Reading a nanobody interface through its substitutions

A lysine projects from a helix of the target, a plasmid stabilization protein from Sphingobacteriaceae. It offers a binder a charged tip for polar partners and a hydrocarbon stem to pack against, with hydrophobic side chains close by. Our binder is a nanobody, numbered sequentially like the target rather than by an antibody scheme. All structures and binding effects here are model predictions, and experiments might show something different.

Target sequence: MDYGLYFLDEVKSDIREAKDLYKTQKPGLEKRFAQEIKKSILKLQNHPKSYEIRYKNIRSVFTEVFPYAIHFFIDDKLKQVVIIAILHQSRNQNINQDR

Starting nanobody: QVQLQESGGGLVQAGGSLRLSCTASGRISSDYETGWFRQAPGKDREFVAAIDKHEIFIDNAGSVKGRFTISRDNAKNTVYLQMNSLKPEDTAVYYCAAIDLGSGYTVDGVDYWGQGTQVTVSS

Co-folded model of the target and the binder:
Amino acid sequence: MDYGLYFLDEVKSDIREAKDLYKTQKPGLEKRFAQEIKKSILKLQNHPKSYEIRYKNIRSVFTEVFPYAIHFFIDDKLKQVVIIAILHQSRNQNINQDR
Amino acid sequence: QVQLQESGGGLVQAGGSLRLSCTASGRISSDYETGWFRQAPGKDREFVAAIDKHEIFIDNAGSVKGRFTISRDNAKNTVYLQMNSLKPEDTAVYYCAAIDLGSGYTVDGVDYWGQGTQVTVSS
């Protein structure tokens, strides 16, 4: 049974900032970043409860190629994975204070 | 379970503009991007632009960047392709597509196609 997806508005900024960073490094790299994020979201949708809770009800999945983490919680009532942040790994510790 | 209906195609002079619309019957889940592919005579179907339901993922093919803008109106279940500064090379059948999130912008990643609308750009 697949979970639906929901994104907090702040995630739009997270993705834009990361894409801008990678585009500045090398044009085209931002598209590869976006593809990895999309694939990671699909993987976590299949088995969202298999990812450990890192803080309160928030779970994290780390991308394999880019040093980013996707932070989410599960809304069991609505059967949704709620994506709350997509951040560089160096910023992970402050997610609950920022969001 | 999604049916896609394009409109807005036609004949236009080079340098002109057209706006394509794609209306979905039923609700497209956030597991899909909605976008456009095109197929010129004698060529393979190629990606043009895509946008997701939450406007988190927005992308354009390099060949149309700066000239084409994709947008959406969720209240109308409609995605738009604003095509400016049209060139004869833009002549193609334009297909609306429901693209699996994370599948890439290949033909194999599309679950639902529209019937296509002809855009012809005269020199």

That lysine is target K38. Binder E33 in CDR1 forms a salt bridge with it, while in CDR3 L101 packs against it and Y105 makes a hydrogen bond. In CDR2, H54 rests on target F7, I56 on target F7, K12 and I15, and F57 on target I15, I37, K38 and I41. Each variant is built from and compared with the best design so far, called the parent.

The first variant carries I56L and G102D, and is predicted to bind about as strongly as the parent. Leucine, an isomer of isoleucine, keeps the packing against target F7, K12 and I15. In CDR3, where glycine only grazed the target, D102 makes a backbone hydrogen bond to target Q35 and rests on L42. The added contacts bring no net gain, and the parent stays.

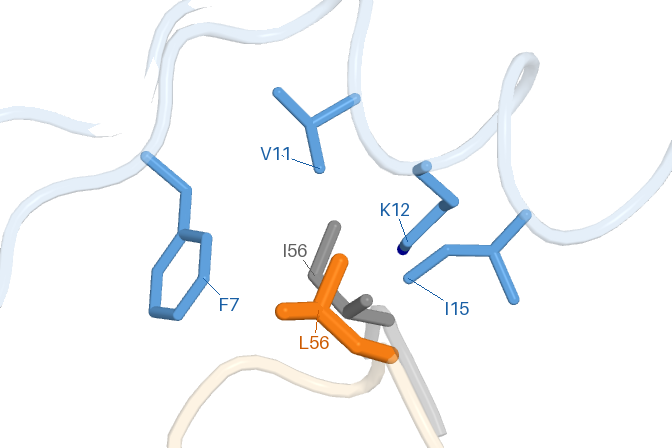
I56L beside target F7, V11, K12 and I15, with the old side chain gray, the new one orange and target residues blue. Here and below, any dashes link polar atoms that lie close in one sampled model; the text counts only contacts that most of the models share.

E33Q, F57M and L101S together give what is predicted to be a far worse binder. The variant cannot be placed reliably on the target. All the replaced residues touched target K38, so removing a charge, a ring and a hydrophobic side chain around it plausibly undoes the site, though their shares cannot be separated.

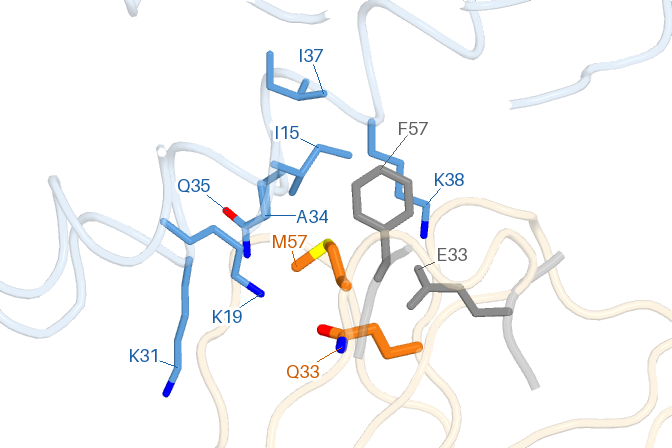
F57M and E33Q near target I15, A34, I37 and K38.

Under G104S and Y105R, predicted affinity goes down. Binder position 104 only brushes target Q35 before and after. At 105, the hydrogen bond to target K38 gives way to a positive charge beside that lysine, making repulsion a likely contributor.

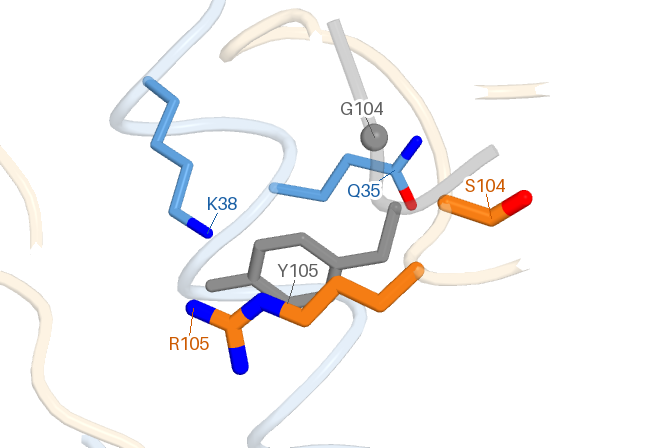
Y105R and G104S beside target Q35 and K38.

With D31N, H54F and G109N, the nanobody is predicted to bind more strongly than the parent. Binder N31 hydrogen-bonds to target Q45, which the aspartate hardly touched. F54 lies across target L5, Y6 and F7, where histidine reached only F7, and a nonpolar ring plausibly suits this strand better. Binder I56 also gains target V11, while position 109 still has no stable contact. No substitution is isolated, and all three pass into the new parent.

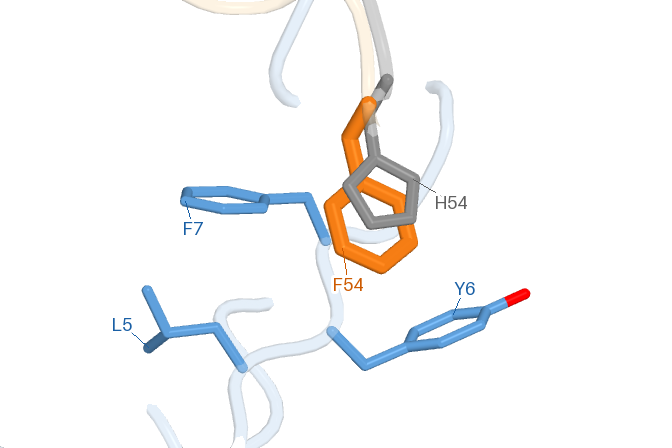
H54F against target L5, Y6 and F7.

S30D with S103A probably makes a better binder, by the prediction, and both are kept. Local contacts do not explain it well: binder position 30 loses its hydrogen bond to the backbone of target L5, and A103 gains only a glancing touch on target Q35. The benefit may lie elsewhere, as binder I58 gains a backbone hydrogen bond to target K19 and binder D59 a salt bridge with target K31.

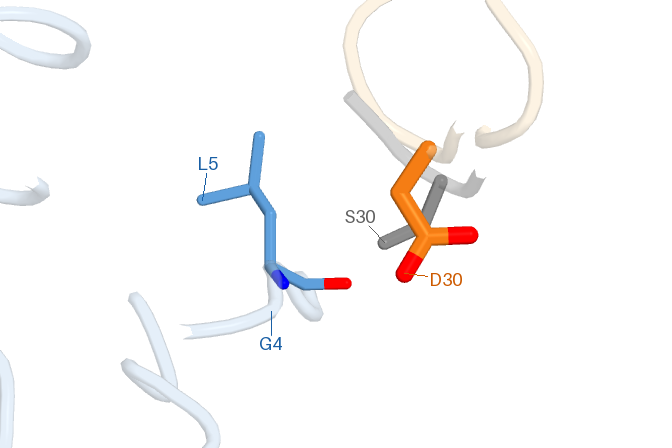
S30D beside target G4 and L5.

Under D30K and I56F, modelled affinity drops sharply, and no dependable pose emerges. Binder D30 only skimmed target G4 and L5, whereas I56 fitted among target F7, V11, K12 and I15. A phenyl ring may be too bulky there, although the charge reversal at 30 could also contribute.

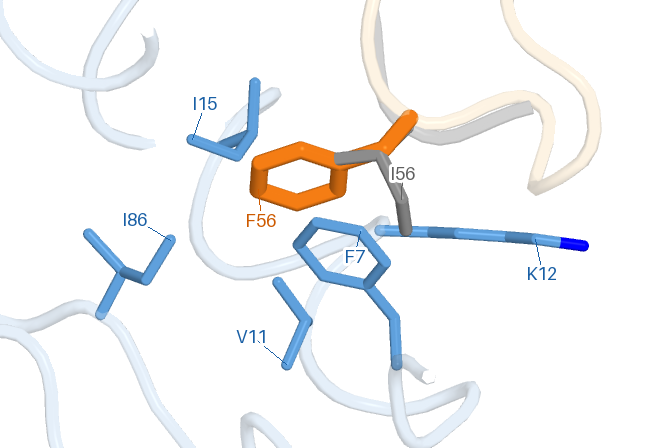
I56F laid onto the parent's pose, among target F7, V11, K12, I15 and I86.

A variant with I56K and G102R is predicted to bind far more weakly than the parent. Its placement is uncertain, so we reason from the parent's contacts. Lysine would bring a charge into a largely hydrophobic patch beside target K12. Arginine replaces a glycine that now makes a backbone hydrogen bond to target Q35, adding bulk and positive charge near target K38.

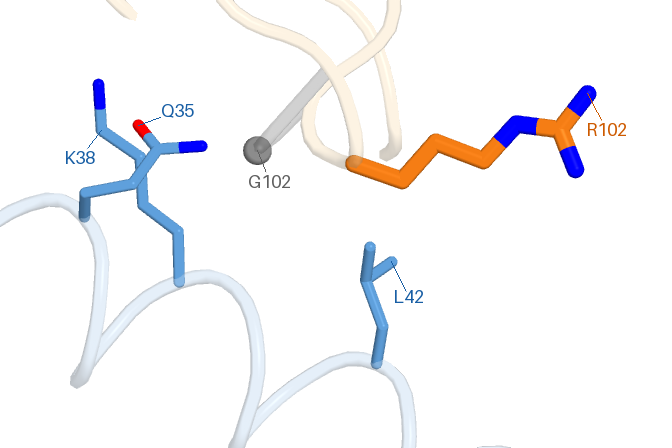
G102R laid onto the parent's pose, near target Q35, K38 and L42.

Combining N31S, I56R and L101N is expected to give a much worse binder, with no well-defined complex. The substitutions put at risk, respectively, the hydrogen bond to target Q45, the packing around target V11 and I15, and the cover on target K38. Again a positive charge at binder position 56 is suspect, but it is not tested alone.

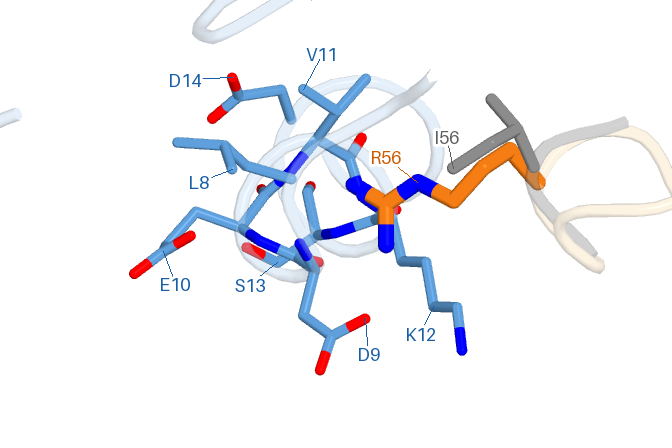
I56R laid onto the parent's pose, beside target residues L8 through D14.

Under I56V and F57N, predicted affinity falls steeply, and the binding mode is unresolved. Valine shortens the side chain facing target V11 and I15, while asparagine replaces the ring that lay against target I37, K38 and I41. Losing hydrophobic surface at adjacent positions is a plausible cause.

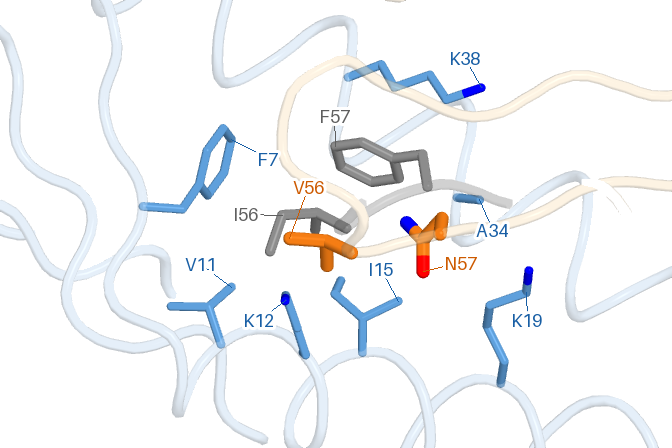
I56V and F57N laid onto the parent's pose, near target F7, V11, I15 and K38.

The variant carrying F57Y and G102R is computed to bind much more weakly than the parent and has no reliable pose. Tyrosine adds only a hydroxyl, but burying it near target I37 and I41 could be costly. However, G102R also appeared in an earlier steep loss and may disturb the backbone bond to target Q35, so tyrosine cannot be singled out.

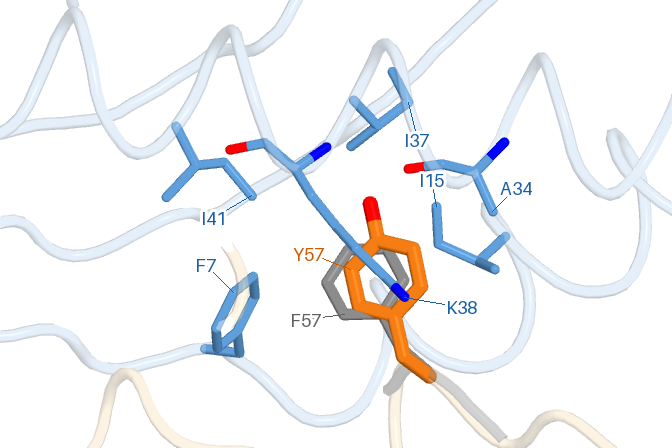
F57Y laid onto the parent's pose, among target I15, A34, I37, K38 and I41.

F54I with L101F is probably a worse binder in the model. The pose shifts: binder I54 touches target L5 and K38 but gives up Y6 and F7, while F101 extends from target K38 to A34 and Q35. Binder D52 takes over from E33 in the salt bridge to target K38, N31 loses target Q45, and F57 trades target I41 for I15 and A34. The new contacts apparently fail to repay the lost ones.

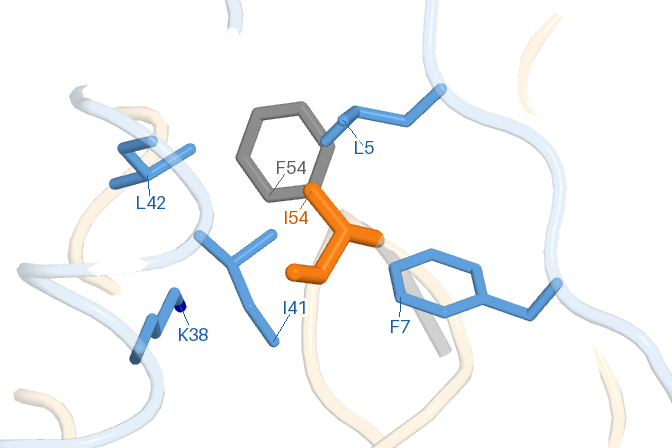
F54I near target L5, F7, K38 and I41, with the parent laid onto the new pose.

Under N31R and L101F, predicted affinity holds roughly steady, and the parent is retained. Binder R31 loses the hydrogen bond to target Q45, but F101 now reaches target I41 and L42 as well as K38, and F57 picks up target I15. Gain and loss may cancel. Since F101 is tolerated here, F54I becomes the likelier source of the previous decline.

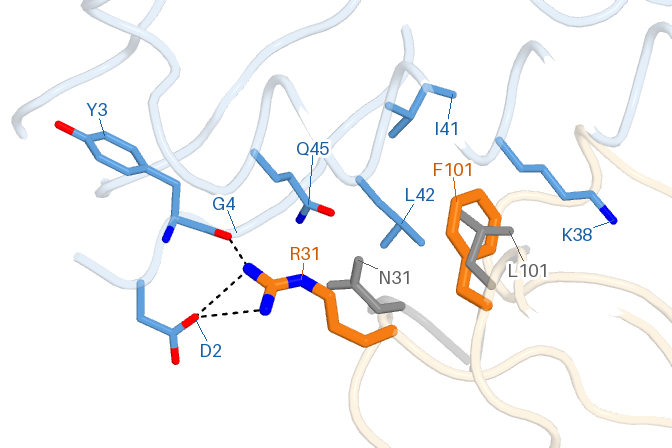
L101F and N31R near target D2, K38, I41, L42 and Q45.

With Y32L alone, the nanobody is predicted to bind more strongly, and it becomes the parent. Neither side chain at this CDR1 position makes a lasting target contact. Yet binder D30 now packs against target L5, and binder E55 forms a salt bridge with target K12. The effect seems indirect, perhaps through how the loops settle.

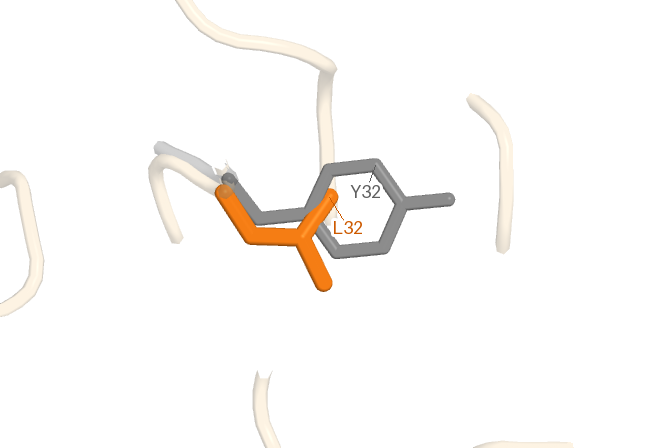
Y32L, with no target residue close enough to be drawn.

D30E with N31S is predicted to make a worse binder. In this parent, D30 hydrogen-bonds to the backbone of target L5; the longer glutamate keeps the packing there but loses the bond. The shorter serine likewise loses the bond to target Q45, suggesting that reach matters at both positions. The salt bridges from binder E55 and D59 also disappear.

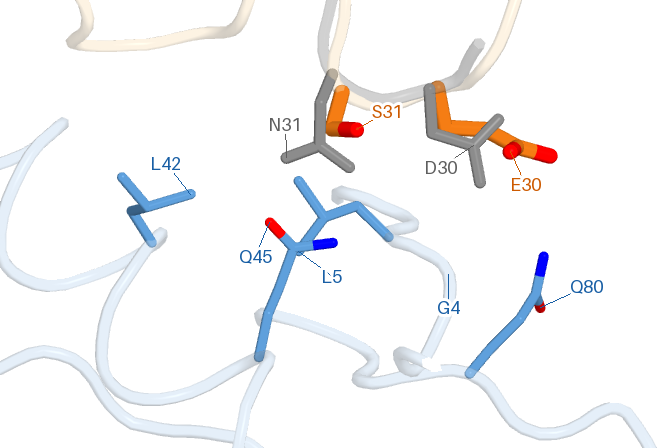
D30E and N31S near target G4, L5, L42, Q45 and Q80.

Under F54V, computed affinity goes down sharply. Valine touches target K12 instead of spanning L5, Y6 and F7. Binder D30 and N31 lose their hydrogen bonds and E55 its salt bridge, despite some new packing by N31 and F57. This lone substitution ties the loss to position 54, whose ring may both cover the strand and steady nearby contacts.

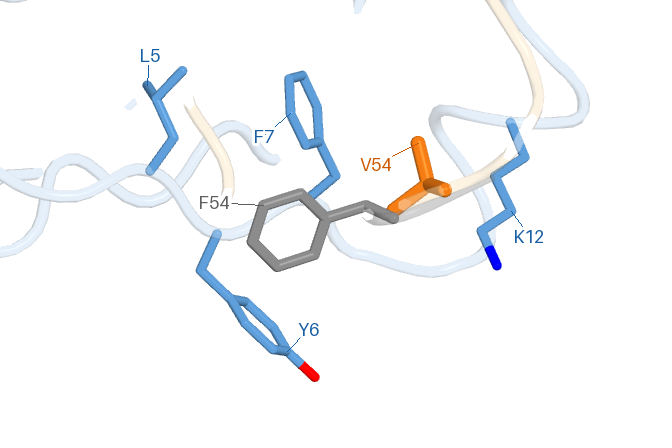
F54V beside target L5, Y6, F7 and K12.

The variant with E33D and F54Y is predicted to bind far more weakly than the parent. Binder D33 keeps the salt bridge to target K38, and Y54 keeps target L5 and F7 but loses Y6. Binder F57 gains target A34, while D30 loses its hold on target L5 and N31 its bond to target Q45. A shorter acid or an extra hydroxyl may be enough to displace CDR1, conservative as each looks.

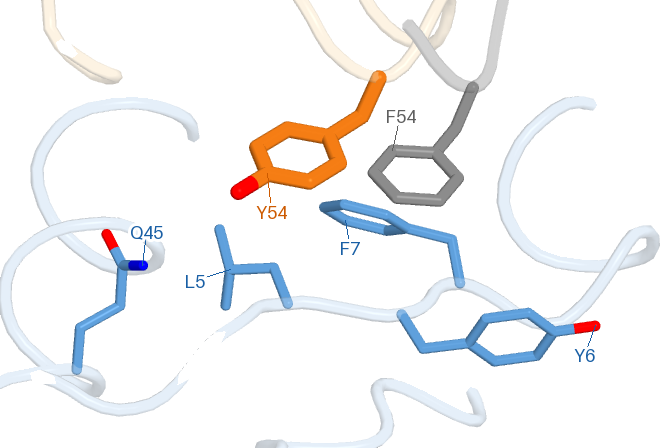
F54Y beside target L5, Y6, F7 and Q45.

E33I, I56L and G104K yield a much worse binder in the prediction, with no trustworthy placement. I56L was tolerated in the first variant, albeit in a different background. Suspicion therefore falls more on removing the acid that pairs with target K38, or on adding a lysine near target Q35, on an already positive face.

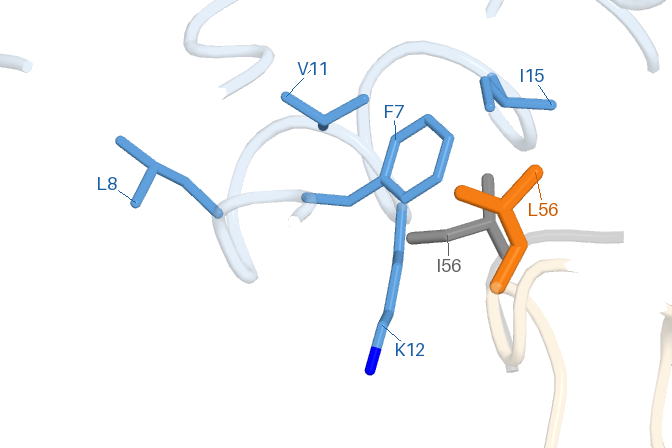
I56L among target F7, L8, V11, K12 and I15.

Under N31Q, I56T and G102F, expected affinity falls greatly, and the model finds no convincing complex. Glutamine changes the reach toward target Q45, threonine brings a hydroxyl to the patch around target V11 and I15, and phenylalanine may crowd the helix near target Q35. Any of these could contribute.

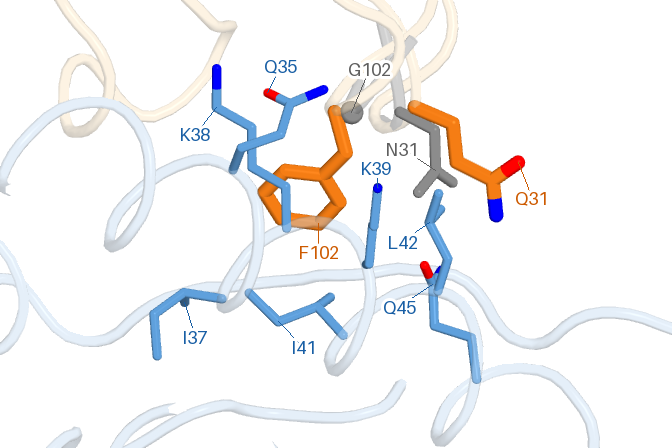
G102F and N31Q laid onto the parent's pose, near target Q35, K38, L42 and Q45.

The best design overall is the parent established by Y32L. It carries S30D, D31N, Y32L, H54F, S103A and G109N, has a confidently modelled interface, and is predicted to bind far better than the starting nanobody.

Final nanobody: QVQLQESGGGLVQAGGSLRLSCTASGRISDNLETGWFRQAPGKDREFVAAIDKFEIFIDNAGSVKGRFTISRDNAKNTVYLQMNSLKPEDTAVYYCAAIDLGAGYTVDNVDYWGQGTQVTVSS

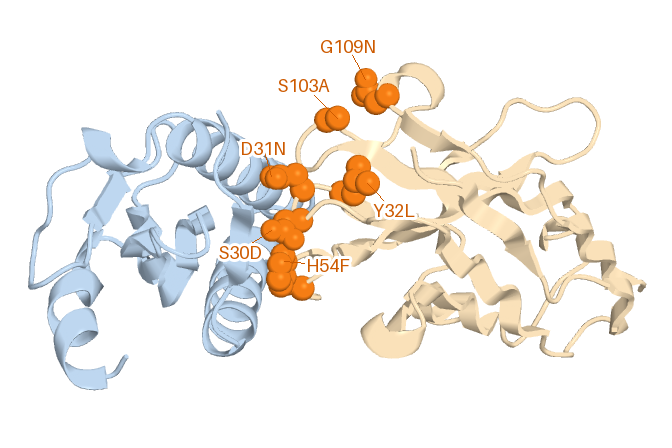
The final complex, with the target pale blue, the binder pale orange and side chains that differ from the start as orange spheres.

Against this target, the predictions favor a closely fitted hydrophobic core in CDR2. That means phenylalanine at binder position 54 across target L5, Y6 and F7, isoleucine or possibly leucine at 56 among target F7, V11, K12 and I15, and phenylalanine at 57 against target I15, I37, K38 and I41. The evidence is most direct for 54, since 56 and 57 change only in combinations.

Around target K38, they favor keeping binder E33 for the salt bridge, Y105 for the hydrogen bond, and a hydrophobic residue such as leucine at 101. At the rim, short polar side chains suit the site, with binder D30 bonding to the backbone of target L5 and N31 to target Q45, while binder E55 and D59 pair with target K12 and K31. Glycine at binder position 102 supplies a backbone bond to target Q35, and aspartate appears tolerated there. Leucine is preferred to tyrosine at 32, even without a stable target contact.

The predictions argue against replacing the ring at 54 with an aliphatic side chain. With less certainty, because the substitutions come in groups, they also discourage charged, polar or aromatic residues at 56, added polarity at 54 or 57, loss of the acid at 33, bulky residues at 102, and positive charges facing the lysines of the target's helices.